Engineer: What surface of the target does this antibody Fv cover?

Analyst: The target is a bacteriophage protein from Burkholderia multivorans. The Fv covers a set of strands that mix aliphatic and acidic side chains, along with neighboring loops rich in aromatics and glycine. The structures and binding effects are all computational predictions, not measurements.

Engineer: The target sequence is: MSLTPYMERPLNGGVQKLYRFENGFGASVVQHEFSYGGDTGQWELAVIRFDGDEWYLEYGTDITDDVIGRLDWDEVESLLSQISALQSA

The starting Fv is: VH: QVQLVQSGAEVKKPGSSVKVSCKASGGTFISYLIHWVRQAPGQGLEWMGIIVVAKDKTYYNQRFKGRVTITADESTSTAYMELSSLRSEDTAVYYCARIHTVIPSPYNRLVWGQGTLVTVSS VL: DIVMTQTPLSLSVTPGQPASISCRSSQSLVDSDGNSLPHWYLQKPGQSPQLLIYEVSNRASGVPDRFSGSGSGTDFTLKISRVEAEDVGVYYCMQEDIVSLTFGQGTKLEIK

Modelled complex:
């Protein structure tokens, strides 16, 4: 699956990639000095929900109830696919 | 949601130490940054330090001159703040507060514990 | 190090009247990788601080619209258009760095 971020920006000396899907869900995917696994090139992901142009952390999915760290990119892509398949809120 | 529950009030003598606990429930403890903040009676909020749980890395307010030690235990989802060589001026309410590593979101700000009163008196 | 200076430190207000609290930072505050825009907290007696305004001007969830924030650079203001009895407490401006927090001294609001 080839996924293009909704937004990519600097964060805490590293990077944040935001993903947005048509079901109203998305993800914040980060790699920086303070993220879990960031100092070894791994990623940390949270499921987010969009309300217009604003977004917030979504705790209520089976994917995660907060965040998942120490992800390689293939694992991130698998989670993004799962998030894109969530039923609309 | 994330909730932080701190240990109960303590009364200590000058020269002793205190260790306050902060147990997190809900959420992913390894991904937290946990601040410690204190407030002396009638005074403002004073930042003491922070732990980056995933890295077991701490940063301290130099005003405490190495008297403060912040630790975390992943197996119990609990952070600790130990303040040594207590003085009467250390009488305060001590708070833990968590911030997220993944989302500097306007909607996911600091989550505060309920506070722990530490009284230092002879 | 950033210093946040609040004025006044104490404020006594007749119910229904406006109130205004100023916060000045020692450095210009911009949205950047290491420096965030300031927030406002209210600490009611016996409670933990609670968020009122984030990033200068945005009301937190559940905060009444009589609270507003403004400012830029080094000068920031919290306004209460009509003070109510439930607004008593200590108001703090706070700046969040990457790995530290900086609070203003606090402004105690009382009803006269």
């Amino acid at each position: 699956m080839s996924l293009t971020p909704y937004m990519e920006r600097p964060l805490n000396g590293g990077v944040q990639k935001l993903y947005r899907f048509e079901n109203g869900f998305g993800a914040s995917v980060v790699q920086h000095e303070f993220s879990y696994g960031g100092d070894t090139g791994q990623w940390e992901l949270a499921v987010i929900r969009f309300d217009g142009d604003e977004w917030y952390l979504e705790y209520g999915t089976d994917i995660t109830d907060d965040v998942i760290g120490r992800l390689d990119w293939d694992e991130v892509e698998s989670l993004l696919s799962q998030i894109s398949a969530l039923q609309s809120a | 949601q994330v909730q932080l529950v701190q240990s109960g009030a303590e009364v200590k003598k000058p020269g002793s130490s205190v260790k306050v606990s902060c147990k997190a429930s809900g959420g992913t403890f390894i991904s937290y940054l946990i601040h410690w903040v204190r407030q002396a009676p009638g005074q403002g909020l004073e930042w003491m330090g922070i732990i980056v749980v995933a890295k077991d890395k701490t940063y301290y307010n130099q005003r405490f001159k190495g008297r403060v030690t912040i630790t975390a235990d992943e197996s119990t989802s609990t952070a600790y703040m130990e303040l040594s060589s207590l003085r009467s001026e250390d009488t305060a309410v001590y708070y833990c507060a968590r911030i997220h590593t993944v989302i500097p979101s306007p909607y996911n700000r600091l989550v505060w514990g309920q506070g722990t009163l530490v009284t230092v008196s002879s | 190090d950033i210093v946040m200076t609040q004025t006044p430190l104490s404020l006594s207000v007749t119910p229904g009247q406006p109130a205004s609290i100023s916060c000045r930072s020692s450095q210009s505050l911009v949205d950047s990788d290491g420096n965030s825009l300031p927030h406002w907290y209210l600490q009611k007696p016996g409670q933990s601080p609670q968020l009122l305004i984030y990033e200068v001007s945005n009301r937190a969830s559940g905060v009444p619209d009589r609270f507003s924030g403004s400012g830029s650079g080094t000068d920031f203001t919290l306004k209460i258009s009509r003070v109510e009895a439930e607004d008593v407490g200590v108001y703090y401006c706070m700046q969040e760095d990457i790995v530290s927090l900086t609070f203003g001294q606090g402004t105690k609001l009382e009803i006269k």

Numbering runs sequentially along each chain, with no antibody scheme. What happens with VH p.Val102Leu?

Analyst: In CDR-H3, Val102 nestles among target Ser28, Val30, Glu44, Ala46 and Val67, and its backbone hydrogen-bonds to Ser28. With leucine, predicted affinity falls. The variant cannot be placed reliably on the target, so it is only an inference that the site suits valine's compact shape.

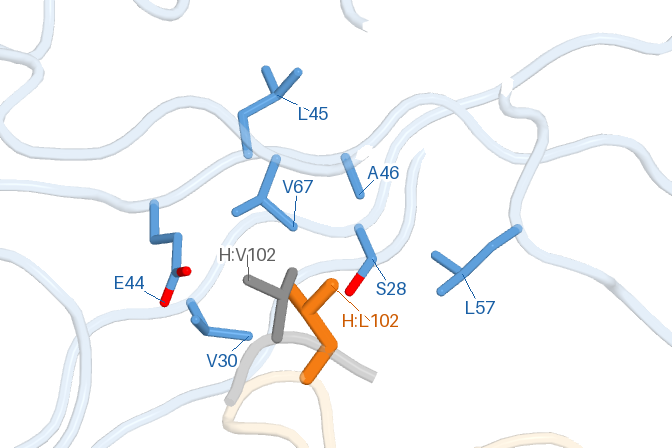
VH p.Val102Leu near target Val30, Ala46 and Val67, with the old side chain gray, the new one orange and target residues blue. Here and below, any dashes link polar atoms that lie close in one sampled model; the discussion ignores those that don't recur across predictions.

Engineer: What about VH p.Ile30Ser?

Analyst: This CDR-H1 isoleucine rests against target Tyr36. The variant is predicted to bind more weakly. Its pose is uncertain, but a small polar serine probably cannot reproduce isoleucine's nonpolar fit against the ring.

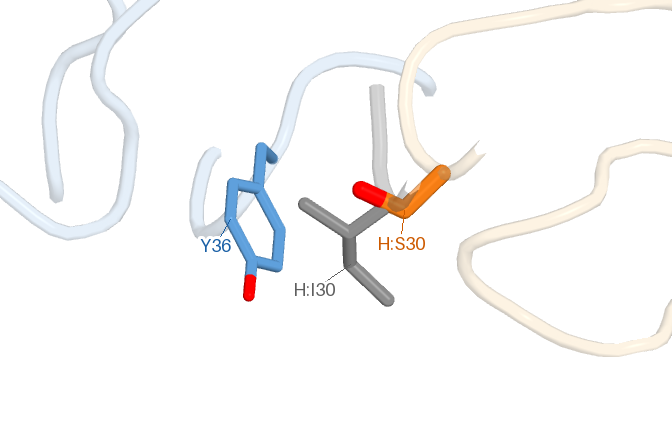
VH p.Ile30Ser beside target Tyr36.

Engineer: And VH p.Ile103Thr?

Analyst: Ile103, in CDR-H3, contacts target Leu57. Predicted binding is essentially unchanged. Threonine touches target Trp55 and Leu57, suggesting that a smaller branched residue can serve here. The starting Fv remains the best design so far.

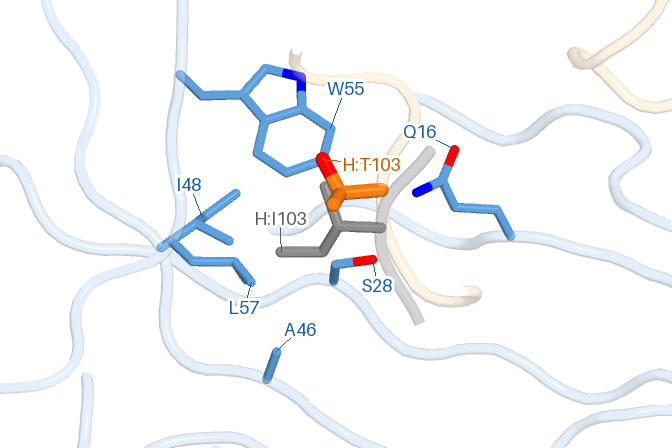
VH p.Ile103Thr with target Trp55 and Leu57.

Engineer: How does VH p.Ala54Trp fare?

Analyst: Ala54, in CDR-H2, touches only target Tyr36. Predicted affinity rises sharply, making this the best design so far. Tryptophan lies along target Phe34, Ser35, Tyr36, Gly37 and Asp39, and hydrogen-bonds to the backbone of Phe34 and Ser35. Covering that loop with a broad ring likely outweighs the loss of VH Lys55's hydrogen bond to the target Glu33 backbone. The edit is carried forward.

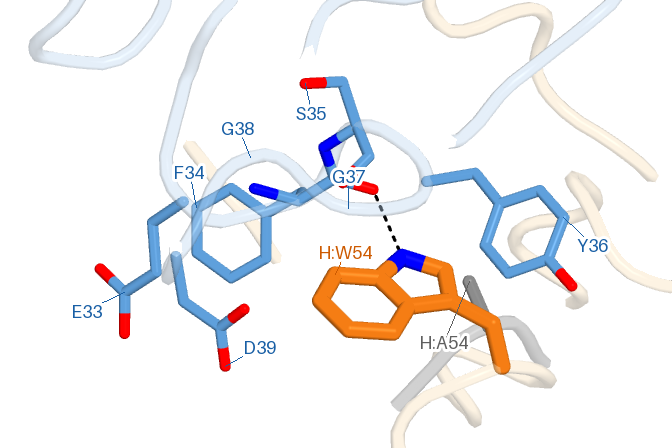
VH p.Ala54Trp with the target loop from Glu33 to Asp39.

Engineer: What does VH p.Val53Pro do next door?

Analyst: Val53 has no lasting contact with the target. The predicted effect is negative. Proline makes none either, but VH Trp54 loses its hydrogen bond to the target Ser35 backbone. Proline's restricted geometry may alter how CDR-H2 presents the tryptophan.

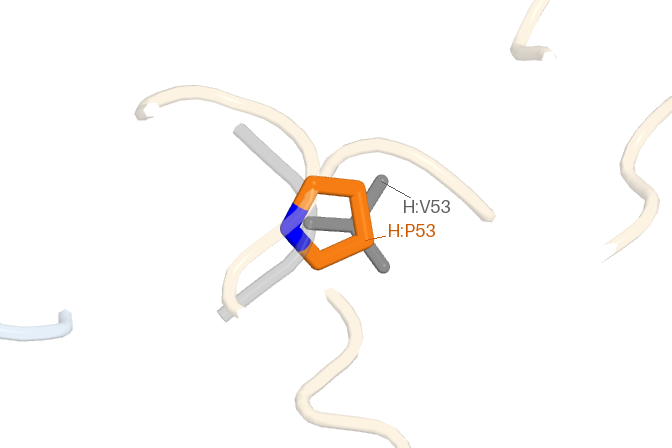
VH p.Val53Pro, with no target residue near enough to draw.

Engineer: And VL p.Tyr54Asn?

Analyst: This framework tyrosine just grazes target Glu54. The edit is predicted to be neutral and is not kept. Asparagine has no persistent target contact, so the original touch probably contributes little.

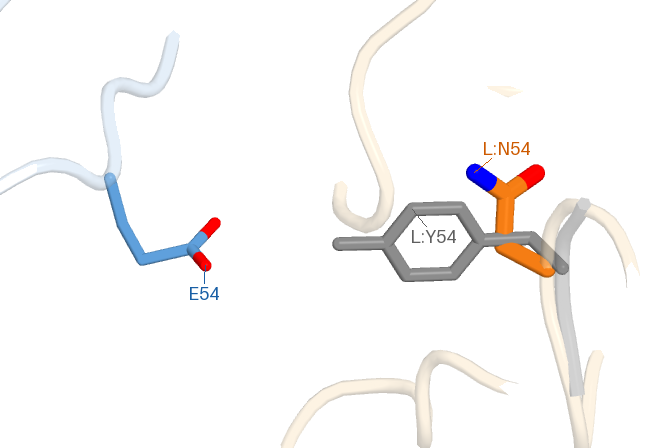
VL p.Tyr54Asn near target Glu54.

Engineer: What happens with VH p.Val102Arg?

Analyst: In the best design so far, Val102 sits against target Val30, Glu44, Ala46 and Val67, with its backbone bonded to Gln16 and Ser28. Predicted binding is greatly reduced. Arginine contacts only target Asn12. VH Ser31 trades its hydrogen bond to target Glu44 for contact with Tyr36, and VH Trp54 stops packing against target Phe34. The long, charged side chain apparently cannot fit the compact, largely nonpolar site, and the interface shifts.

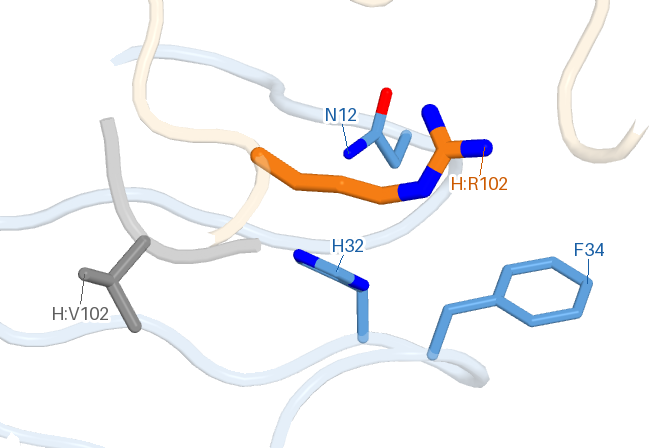
VH p.Val102Arg near target Asn12, His32 and Phe34, with the old binder overlaid on the new pose.

Engineer: And VH p.Val102Trp?

Analyst: It replaces the same valine in the same cluster of strand residues. Predicted affinity falls. Of valine's partners, tryptophan retains only target Ala46, although VL Asp33 gains a hydrogen bond to the target Asn12 backbone. Being hydrophobic seems insufficient here, since leucine, arginine and tryptophan all exceed valine's size and all fare worse.

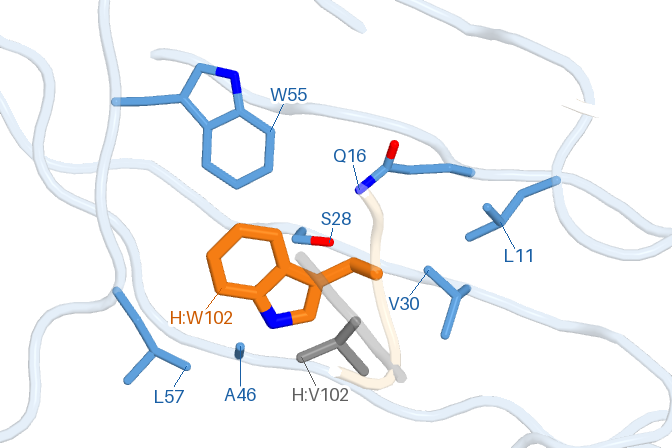
VH p.Val102Trp among target Gln16, Ser28, Val30 and Ala46.

Engineer: What about VL p.Asp33Trp?

Analyst: Asp33, in CDR-L1, hydrogen-bonds to the backbone of target Asn12 and Gly13. Predicted affinity stays about level. Tryptophan leans on target Pro10 instead, perhaps exchanging polar contacts for packing of similar value. Aspartate stays.

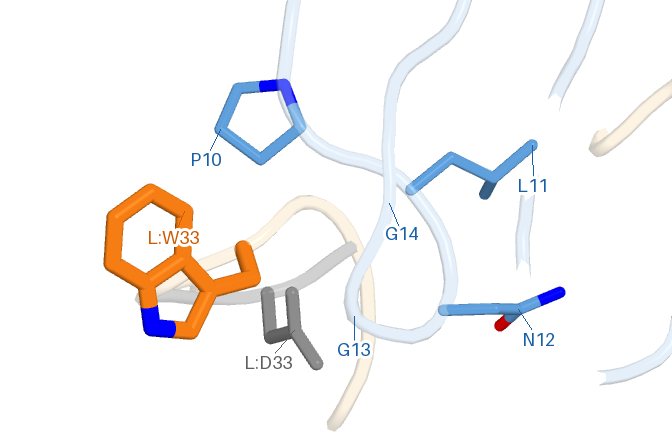
VL p.Asp33Trp beside target Pro10, Asn12 and Gly13.

Engineer: How does VH p.Gly26Lys compare?

Analyst: Gly26, in CDR-H1, has no regular target partner. The predicted effect is neutral, and the edit is left out. Lysine finds no partner either. Elsewhere, gains and losses may cancel: VH Tyr32 bonds to target Asp66 and VH Thr101 packs against target His32, while VH His100 loses target Leu57 and VH Val102 loses its bond to target Gln16.

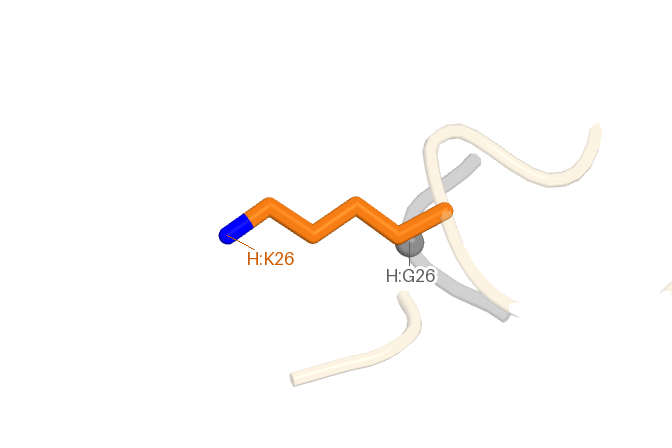
VH p.Gly26Lys, with no target residue within drawing range.

Engineer: And VH p.Thr28Tyr?

Analyst: Thr28, also in CDR-H1, lies against target Asp66 and Val67. Its backbone bonds to Asp66 and its hydroxyl to the Val67 backbone. The edit is predicted to be deleterious. Tyrosine keeps most of these contacts and reaches target Ile68, but loses the bond to Val67. A hydroxyl held close to the main chain seems more useful here than extra surface.

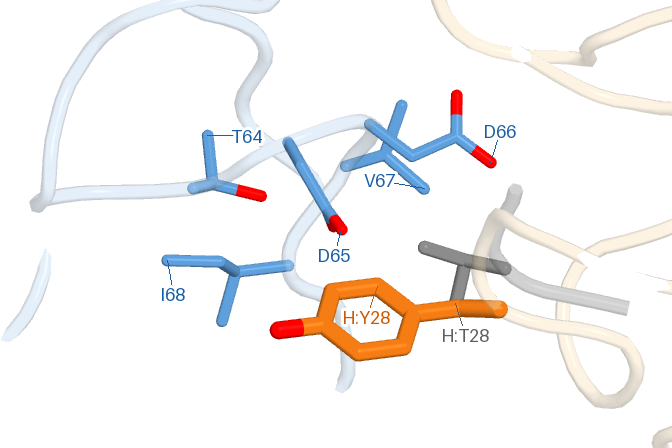
VH p.Thr28Tyr with target Asp66, Val67 and Ile68.

Engineer: What does VH p.His100Tyr do?

Analyst: His100, in CDR-H3, touches target Leu57 and hydrogen-bonds to Asp66. The variant is predicted to bind more tightly. Tyrosine preserves both contacts, packs against target Val67 and hydrogen-bonds to target Tyr59. VH Arg98 also gains a salt bridge to target Asp66, and VH Thr101 settles against target His32 and Phe34. The longer reach of tyrosine may help seat the whole loop. It joins VH Trp54 in the best design so far.

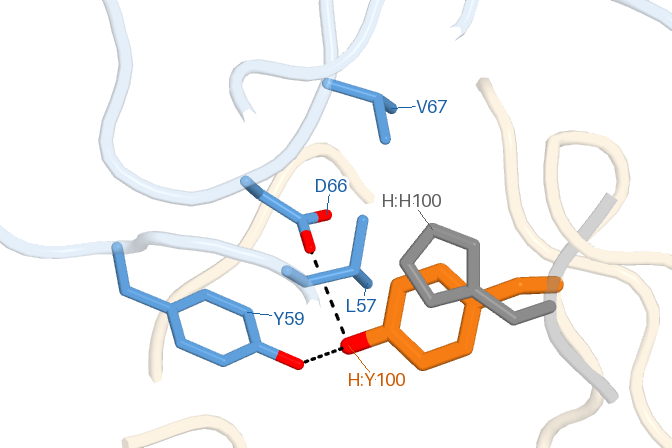
VH p.His100Tyr among target Leu57, Tyr59, Asp66 and Val67.

Engineer: On that background, what about VH p.Ile30Trp?

Analyst: Ile30 still rests on target Tyr36. Predicted affinity falls steeply. Tryptophan touches Tyr36 too, so the contacts do not explain the drop. Together with the serine variant, it suggests a preference for a medium-sized aliphatic residue.

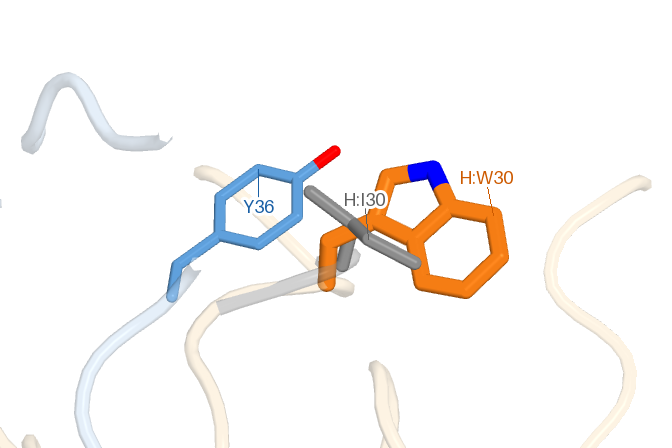
VH p.Ile30Trp beside target Tyr36.

Engineer: And VH p.Gly27Asn?

Analyst: This CDR-H1 glycine only brushes target Asp66. Predicted binding is about the same, so glycine stays. Asparagine does not engage the target. VH Thr28 exchanges its two hydrogen bonds for a side-chain bond to target Asp66, and VH Ser31 gives up target Glu44 for packing against Tyr36. These rearrangements may roughly balance.

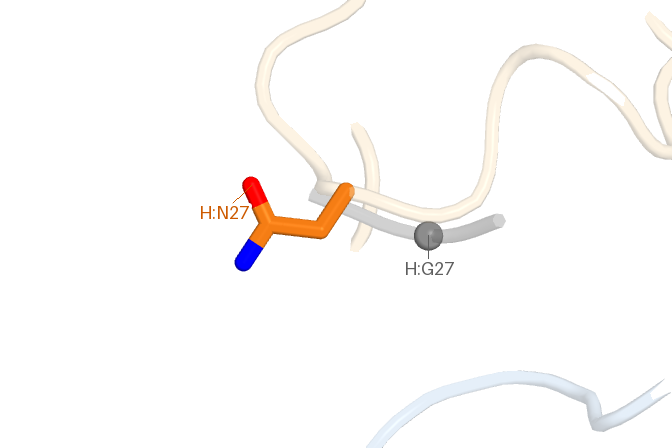
VH p.Gly27Asn, with the old binder overlaid on the new pose and no target residue close enough to draw.

Engineer: How does VL p.Asp31Glu fare?

Analyst: Asp31, in CDR-L1, forms a salt bridge with target Arg9. Predicted binding is reduced. Glutamate holds no stable target contact, and VH Val102 loses its backbone bond to target Gln16. The charge is the same, so the extra methylene probably misplaces the carboxylate.

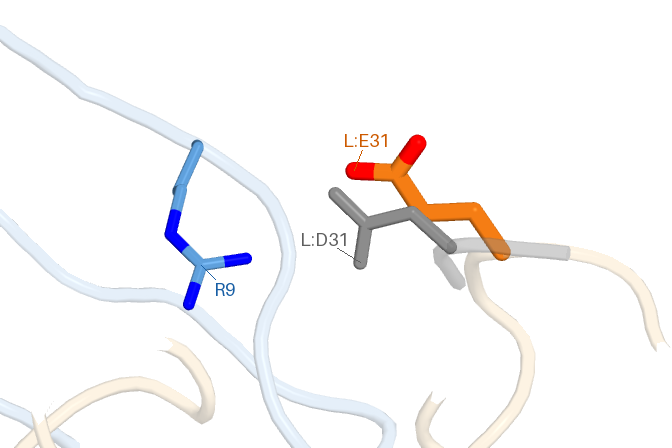
VL p.Asp31Glu near target Arg9.

Engineer: What happens with VH p.Trp54Ala?

Analyst: Trp54 covers target Phe34, Ser35, Tyr36 and Asp39 and bonds to that loop's backbone. The predicted effect of reverting it is strongly negative. Alanine reaches only Tyr36. In CDR-H3, Val102 and Ile103 gain contacts with target Leu45 and Ala46, respectively, but the loop loses its salt bridge to target Asp66, its packing against Ser35 and its bond to Gln16. Tryptophan thus appears important even with VH Tyr100 present.

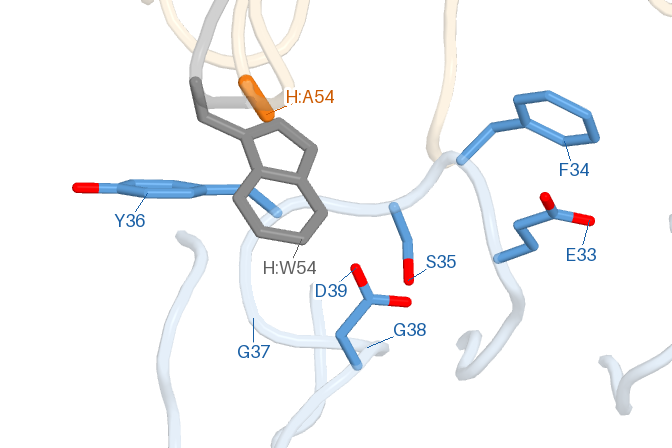
VH p.Trp54Ala with target Phe34, Ser35, Tyr36 and Asp39.

Engineer: And VH p.Trp54Tyr?

Analyst: The comparison is again with tryptophan spread over that loop, bonded to the backbone of target Phe34 and Ser35. This variant is predicted to bind more weakly. Tyrosine contacts target Tyr36, Gly37 and Asp39 and hydrogen-bonds to Asp39, but misses Phe34 and Ser35. VH Ser31 also swaps its bond to target Glu44 for contact with Tyr36. A single ring seems to replace only part of what the indole provides.

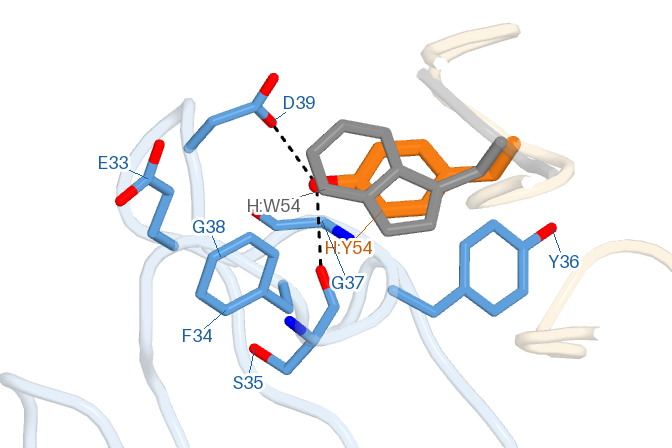
VH p.Trp54Tyr with target Phe34, Ser35, Tyr36, Gly37 and Asp39.

Engineer: Which design is best overall?

Analyst: It is VH p.Ala54Trp + p.His100Tyr, with a confidently modelled interface and predicted binding greatly improved over the start. Its sequence is: VH: QVQLVQSGAEVKKPGSSVKVSCKASGGTFISYLIHWVRQAPGQGLEWMGIIVVWKDKTYYNQRFKGRVTITADESTSTAYMELSSLRSEDTAVYYCARIYTVIPSPYNRLVWGQGTLVTVSS VL: DIVMTQTPLSLSVTPGQPASISCRSSQSLVDSDGNSLPHWYLQKPGQSPQLLIYEVSNRASGVPDRFSGSGSGTDFTLKISRVEAEDVGVYYCMQEDIVSLTFGQGTKLEIK

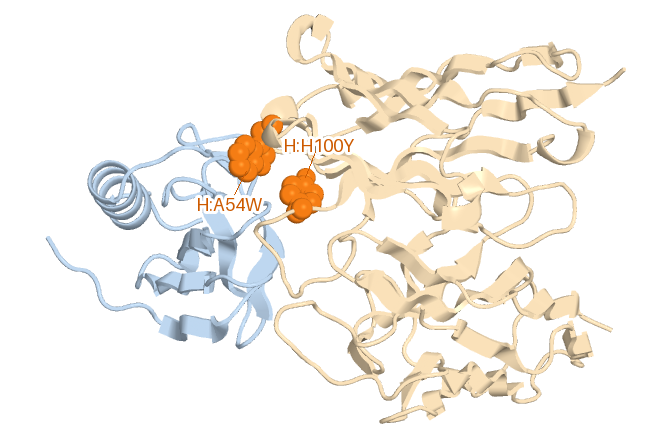
The whole final complex, with the target pale blue, the binder pale orange and the side chains from VH p.Ala54Trp + p.His100Tyr as orange spheres.

Engineer: So what does this target want from a binder?

Analyst: The predictions favor two aromatics that both pack and hydrogen-bond: VH Trp54 along the target loop around Phe34 and Ser35, and VH Tyr100 by target Leu57, Tyr59, Asp66 and Val67. Elsewhere they favor a close match of size. That means compact VH Val102 against the strands, aliphatic VH Ile30 on target Tyr36, the short hydroxyl side chain of VH Thr28 near target Asp66 and Val67, and the short acid VL Asp31 opposite target Arg9.

They argue against enlarging VH Val102, shrinking VH Trp54, putting serine or tryptophan at VH position 30, tyrosine at VH 28 or proline at VH 53, and lengthening VL Asp31. The edits at VH 26, 27 and 103 and VL 33 and 54 make little predicted difference. Added bulk is favored where it extends packing and adds hydrogen bonds while keeping the contacts that position already makes.